# Side-chain changes in a minibinder against a Deinococcus response regulator

The target was a response regulator containing a CheY-like receiver domain and an HTH DNA-binding domain, from Deinococcus hopiensis KR-140.

Target sequence, possibly a single domain: MHSSTLVQSFLLVEDNAADFLLIKEVLEDIDLDLQLDVLSDGRKVLPYLGTHACPDLMLLDMNMPGMTGLEVLQALDGRHKGRIVMWSTGCSAAEVQRVLDVGADGFVQKPDT

Starting binder: MSRERKIAHLKLFLAYLIKAGDRFKTAEEIFNYLKEEYGERFNLTDEEIEIVVKMIEEMLKRR

A model of the two together, with the target as the first chain:
Amino acid sequence: MHSSTLVQSFLLVEDNAADFLLIKEVLEDIDLDLQLDVLSDGRKVLPYLGTHACPDLMLLDMNMPGMTGLEVLQALDGRHKGRIVMWSTGCSAAEVQRVLDVGADGFVQKPDT
Amino acid sequence: MSRERKIAHLKLFLAYLIKAGDRFKTAEEIFNYLKEEYGERFNLTDEEIEIVVKMIEEMLKRR
Repeated sequence: MHSSTLVQSFLLVEDNAADFLLIKEVLEDIDLDLQLDVLSDGRKVLPYLGTHACPDLMLLDMNMPGMTGLEVLQALDGRHKGRIVMWSTGCSAAEVQRVLDVGADGFVQKPDT
Repeated sequence: MSRERKIAHLKLFLAYLIKAGDRFKTAEEIFNYLKEEYGERFNLTDEEIEIVVKMIEEMLKRR
């Protein structure tokens, strides 16, 4: 058995269907056996974590109606065990630094236009 | 940066996190892994791979 911390569970938090389909396609190119769960609303993240094992990797949209990615990070308050990567079509350097300071493990730009 | 290049960077970054994780942590190790496994498959130049290696290094420093 490989001695690794390979990601087996992936949570996508994203309200845009086109972005969901892109991620699904990307993940299929990487690993067909990956468990992918999707939440289309940031407000569902904390309830999800209350009823599911913590995902190994979460890709969290910065810009969602209702509860933004930053608000989700703040509500987590550093209690997550997996990695959280933020993604967005556009963010200032200050916004990127802020989400990293609050607890995000990384940031990647959305390939939208 | 073009949409296609953004997709390639996204693919490479996620591939590292999902498949390589803690096995490869130095810039040289990460670069070699990504180039060997994905360079031709994703049609990436060495420069494009190096950009992603830097992103990964910055992420690892924050842990």

All structures and binding outcomes described here were computed, not measured.

## 1. Mutant K19->Q

Given K19->Q, the binder was predicted to bind no differently. Its K19, in helix 1, had touched target I30 and formed a salt bridge with target D31, whereas the neutral glutamine lay against target L32. The bridge therefore seemed dispensable, and the starting design remained the current lead.

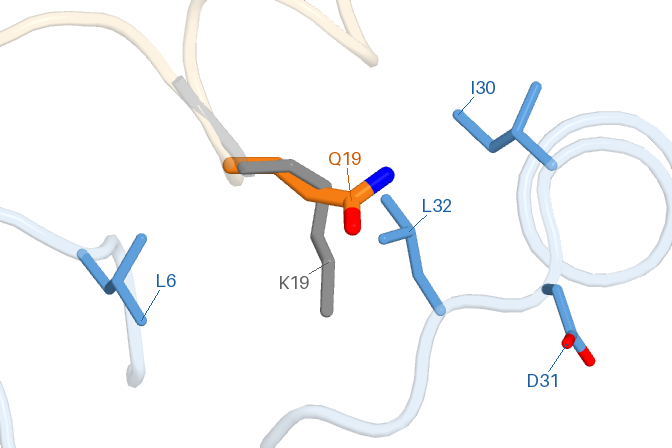
K19->Q, with the old side chain in gray, the new one in orange and target L6, I30, D31 and L32 in blue. Only one of the repeated predictions is pictured each time, with dashes for its possible hydrogen bonds; the text counts only contacts that most of the models share.

## 2. Mutant I18->R/R62->L

I18->R/R62->L appeared detrimental to predicted binding. Binder I18 had nestled among target V7, F10, I30 and L34; arginine kept L34 but left F10 and hydrogen-bonded to the target backbone. In helix 3, position 62 lost its contact with target L100. Putting a charge into a hydrophobic patch was a plausible cause, although neither change was tested alone.

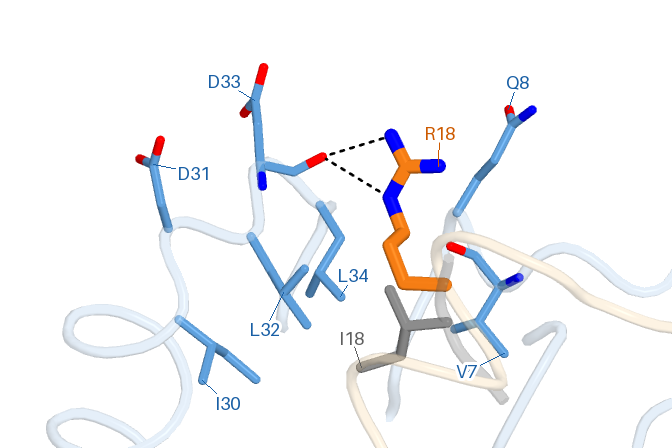
I18->R beside target V7, I30, L32, D33 and L34.

## 3. Mutant R3->K/A15->V

Our model estimated that R3->K/A15->V diminished binding. In helix 1, lysine kept the contact with target P111 but lost target D112, while valine met target I30 as alanine had. Either the lost contact or crowding by the branched valine could have been responsible.

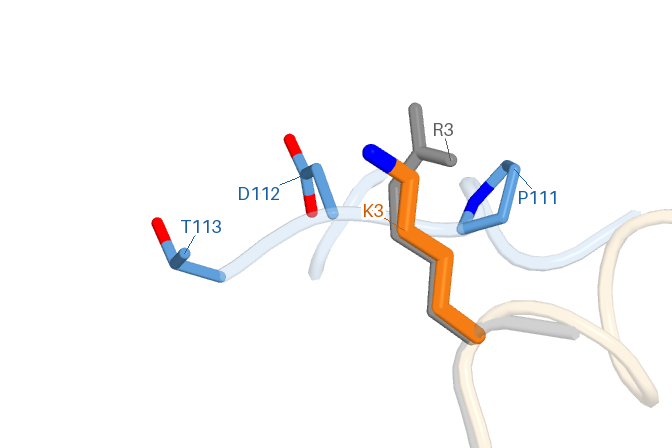
R3->K near target P111, D112 and T113.

## 4. Mutant D22->T

In sum, D22->T was a neutral change in the prediction. The binder's loop aspartate had rested on target T5, and threonine only grazed target S3 and T5, suggesting that this contact contributed little.

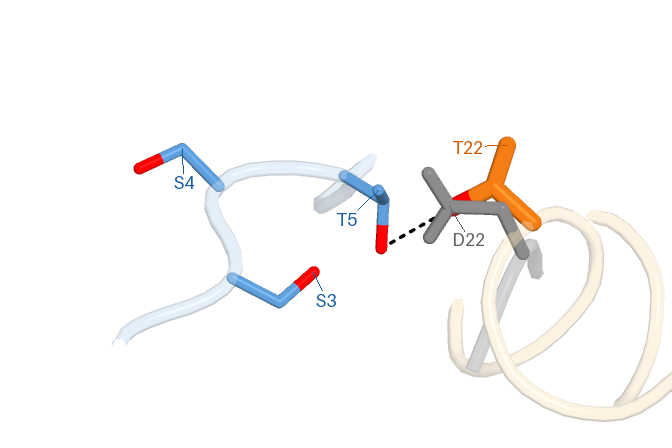
D22->T alongside target S3, S4 and T5.

## 5. Mutant R3->Q

R3->Q was expected to leave the binder about as potent as the current lead. Glutamine preserved the contacts with target P111 and D112 and added a hydrogen bond to the latter's backbone. Binder position 3 thus did not seem to need a positive charge.

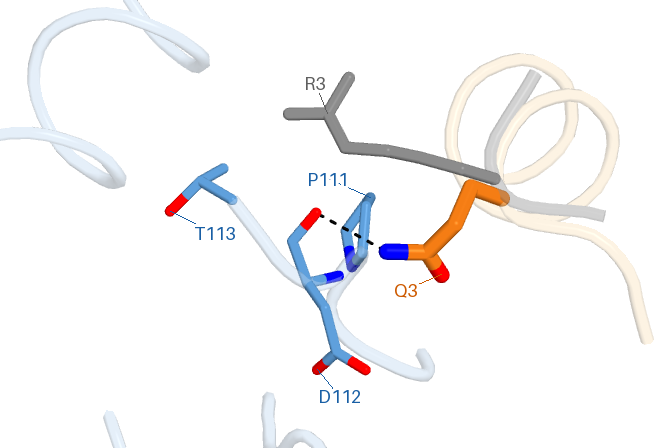
R3->Q with target P111, D112 and T113.

## 6. Mutant L10->N/K11->A

Against the target, the L10->N/K11->A mutant was predicted to perform worse than the current lead. Asparagine stayed on target V108 and gained hydrogen bonds to target W87 and the Q109 backbone. Alanine gave up the lysine's salt bridge with target D29 and most of its contact with target V26. The new polar bonds apparently did not repay the losses in helix 1, though the two changes could not be separated.

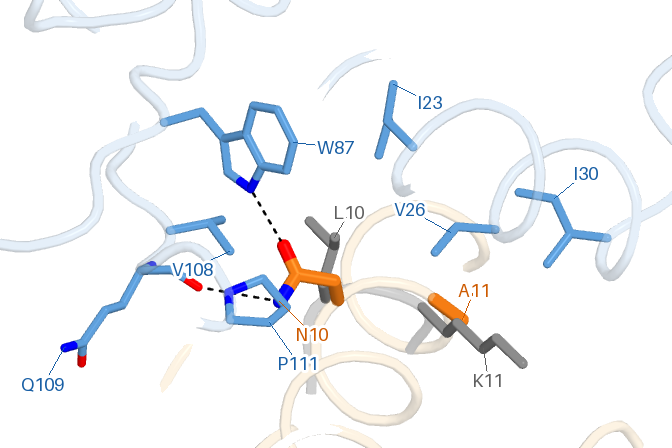
L10->N/K11->A among target V26, I30, W87, V108 and Q109.

## 7. Mutant A15->Y

With A15->Y, the binder was predicted to bind worse. Tyrosine lay against I30 in a target helix, just as alanine had, so the contacts offered no clear explanation. A bulky ring may have fitted poorly where the two helices met.

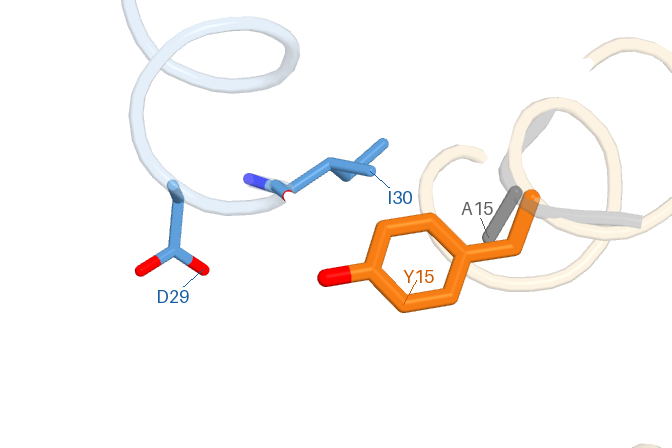
A15->Y next to target D29 and I30.

## 8. Mutant K6->R

K6->R appeared inconsequential for modelled binding. Both side chains reached from helix 1 to target P111, and exchanging one long cation for another apparently offered that loop nothing new.

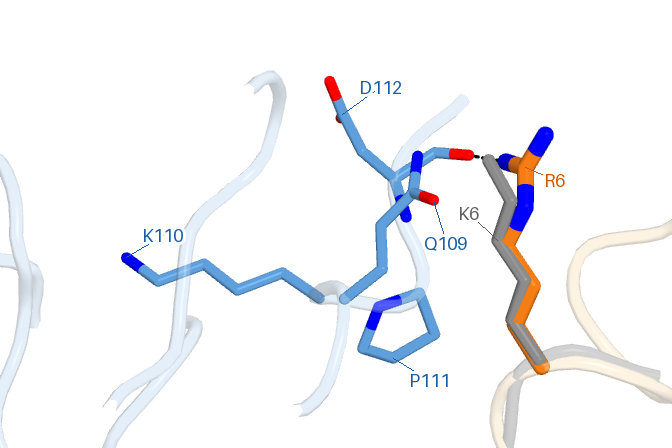
K6->R beside target Q109, K110, P111 and D112.

## 9. Mutant R23->Y

Our model estimated that R23->Y left binding essentially unchanged. The binder's loop arginine had no stable partner on the target, whereas tyrosine reached target L6. This added contact between two loops brought no evident benefit.

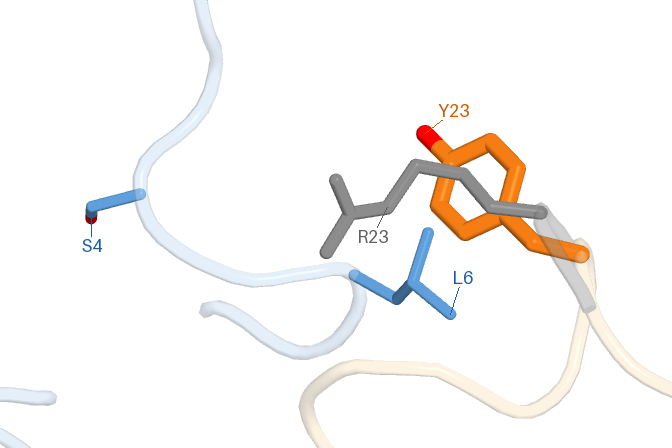
R23->Y near target S4 and L6.

## 10. Mutant L14->E/R63->A

The computed verdict on L14->E/R63->A was a large setback. Binder L14 had lightly touched target F10, I23, V26, I30 and L57, and the terminal R63 had formed a salt bridge with target D105. The mutant could not be placed reliably on the target, so its contacts were unknown. Burying a carboxylate among hydrophobic residues is costly and may explain the result, but the removal of R63 could also have mattered.

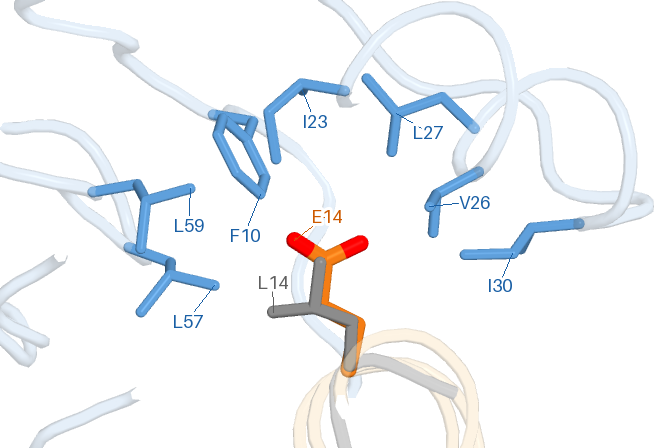
L14->E with target F10, I23, V26, I30 and L57.

## 11. Mutant A15->Q/L17->Y

A15->Q/L17->Y was expected to yield a binder about as potent as the current lead. Glutamine only brushed target I30. Binder L17 had touched target L57 and R83, whereas tyrosine lay across target V85, G106, F107 and V108 and hydrogen-bonded to the F107 backbone. The binder shifted, and its I7, L10 and F13 each lost a contact, so gains and losses may have cancelled. The shift might also have made room for glutamine.

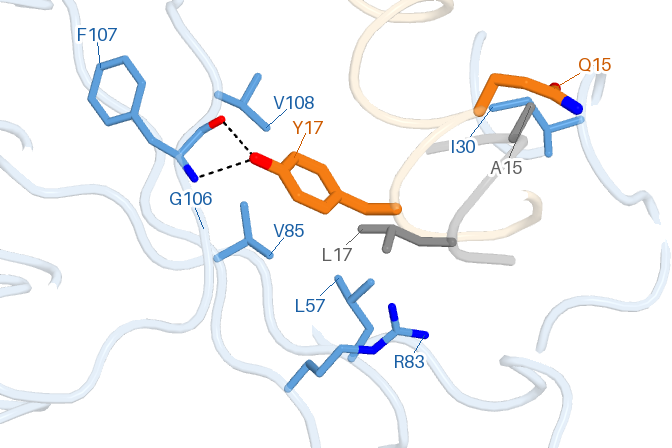
A15->Q/L17->Y among target I30, L57, R83, V85, F107 and V108.

## 12. Mutant R41->M/R62->A

Overall, R41->M/R62->A was computed to be neutral. The binder's loop R41 had hydrogen-bonded to the backbone of target D29, and its R62 had leaned on target L100. Neither replacement kept a lasting contact, which suggested that both interactions were expendable and pointed to I18->R as the likelier problem in mutant 2.

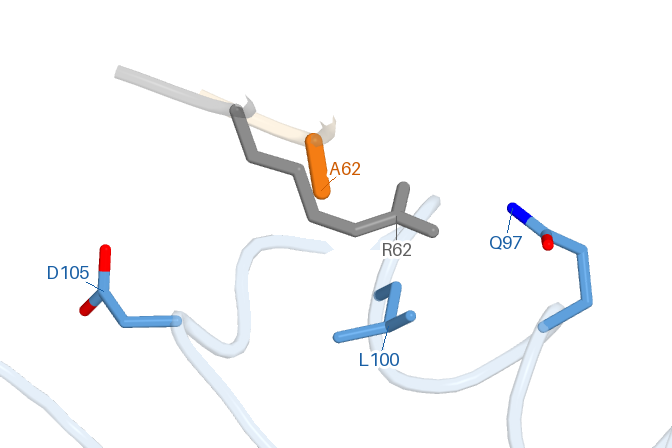
R62->A near target Q97, L100 and D105.

## 13. Mutant K35->Y

Given K35->Y, the binder was expected to bind much as before. Neither side chain at this helix 2 position engaged the target consistently, which probably explained the result.

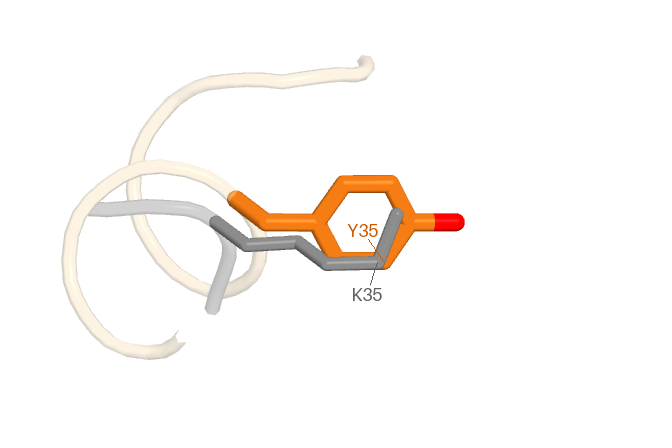
K35->Y, with no target residue near enough to be drawn.

## 14. Mutant K19->E

K19->E appeared to matter little for predicted binding. Like glutamine earlier, glutamate traded target I30 and the salt bridge with target D31 for contact with target L32. Tolerance of a reversed charge strengthened the inference that this bridge added little.

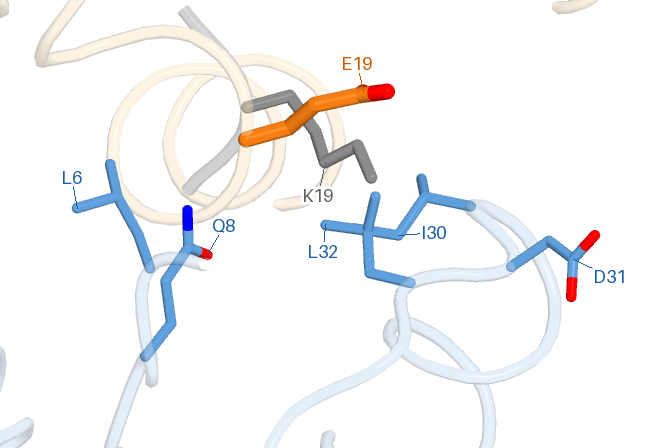
K19->E beside target I30, D31 and L32.

## 15. Mutant K6->R/L14->M

Our model estimated that K6->R/L14->M did not appreciably alter binding. Arginine again met target P111, and methionine sat more firmly against target F10 and V26 than leucine had. Set beside mutant 10, this was consistent with a need for hydrophobic character at binder position 14, with no evident reward for closer packing.

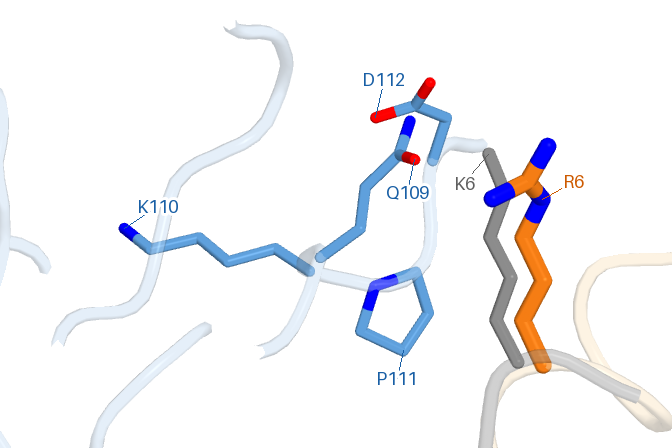
K6->R with target Q109, K110, P111 and D112.

## 16. Mutant M1->P/I7->V

The prediction for M1->P/I7->V was an improvement. Neither residue at binder position 1 held a contact with the target, and valine touched target L22 and P111 as isoleucine had. Elsewhere, binder K11 gained contact with target I30. The smaller valine may have let helix 1 settle better, or proline may have favored the start of that helix, but the contacts did not decide the matter. Both changes were carried forward in what became the current lead.

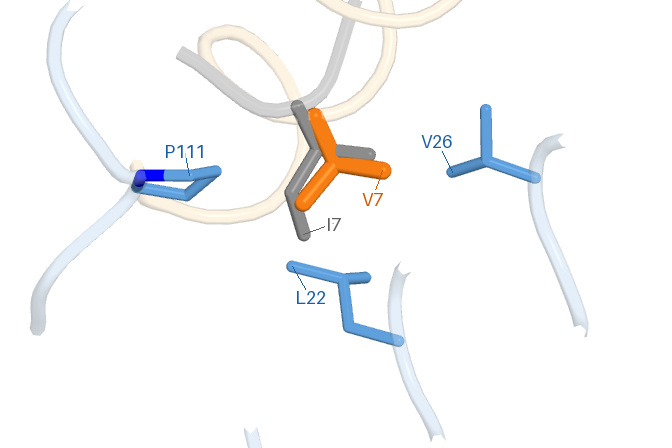
I7->V among target L22, V26 and P111.

## 17. Mutant K6->Q

K6->Q was predicted to render the binder more potent than the current lead. In that design, K6 had touched target P111 and formed a salt bridge with target D112. Glutamine retained P111, lay against D112 and hydrogen-bonded to both its side chain and its backbone; binder R3 also gained a bond to that backbone. Since arginine had brought no gain in the starting design, this loop seemed to prefer a shorter, well-placed amide to a positive charge. The change was kept.

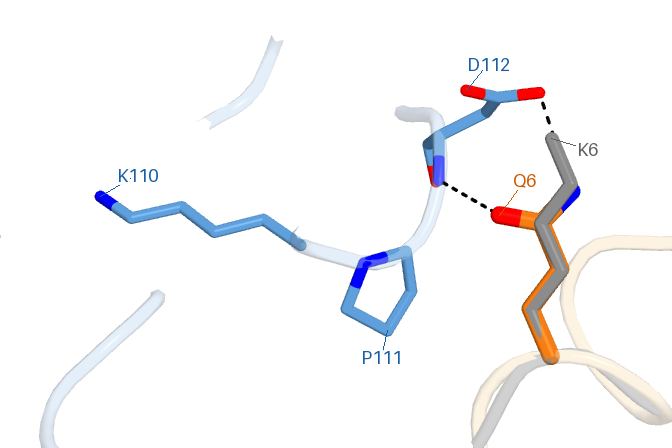
K6->Q next to target K110, P111 and D112.

## The best design and what the predictions favored

The best design carried M1->P/K6->Q/I7->V and was predicted to bind far better than the starting binder, with a confidently modelled interface.

Final sequence: PSRERQVAHLKLFLAYLIKAGDRFKTAEEIFNYLKEEYGERFNLTDEEIEIVVKMIEEMLKRR

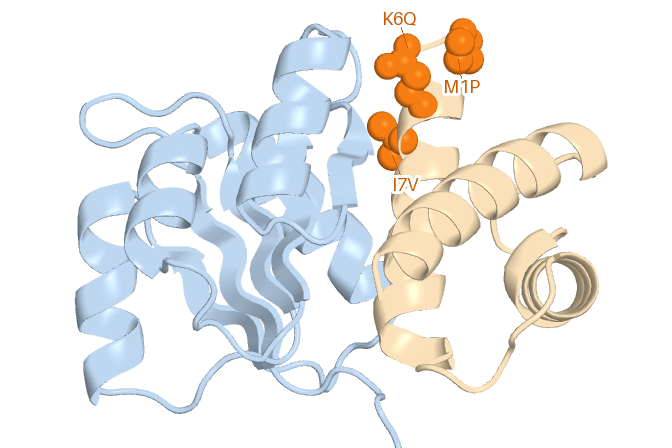
The final complex, with the target in pale blue, the binder in pale orange and the side chains of M1->P/K6->Q/I7->V as orange spheres.

The predictions favored a binder whose helix 1 presented a hydrophobic face to the target. Binder V7 met target L22 and P111, binder L10 and F13 covered target V108, binder L17 reached target L57, and binder I18 sat among target V7, F10, I30 and L34. From helix 3, M55 added contact with target V108. Position 14 accepted leucine or methionine, and a small alanine at position 15 suited target I30.

Among polar residues, the clearest preference was for glutamine at binder position 6, hydrogen-bonded to target D112. Binder K11 and R63 kept salt bridges with target D29 and D105, respectively, and seemed prudent to retain, although neither was changed alone. Positions 19, 22, 23, 35 and 41 tolerated the replacements tried, as position 3 did glutamine and position 62 alanine.

The predictions disfavored tyrosine at binder position 15. Less certainly, because the evidence came from paired changes, they argued against R3->K/A15->V, against trimming K11, and against polar or charged side chains at the hydrophobic positions 10, 14 and 18.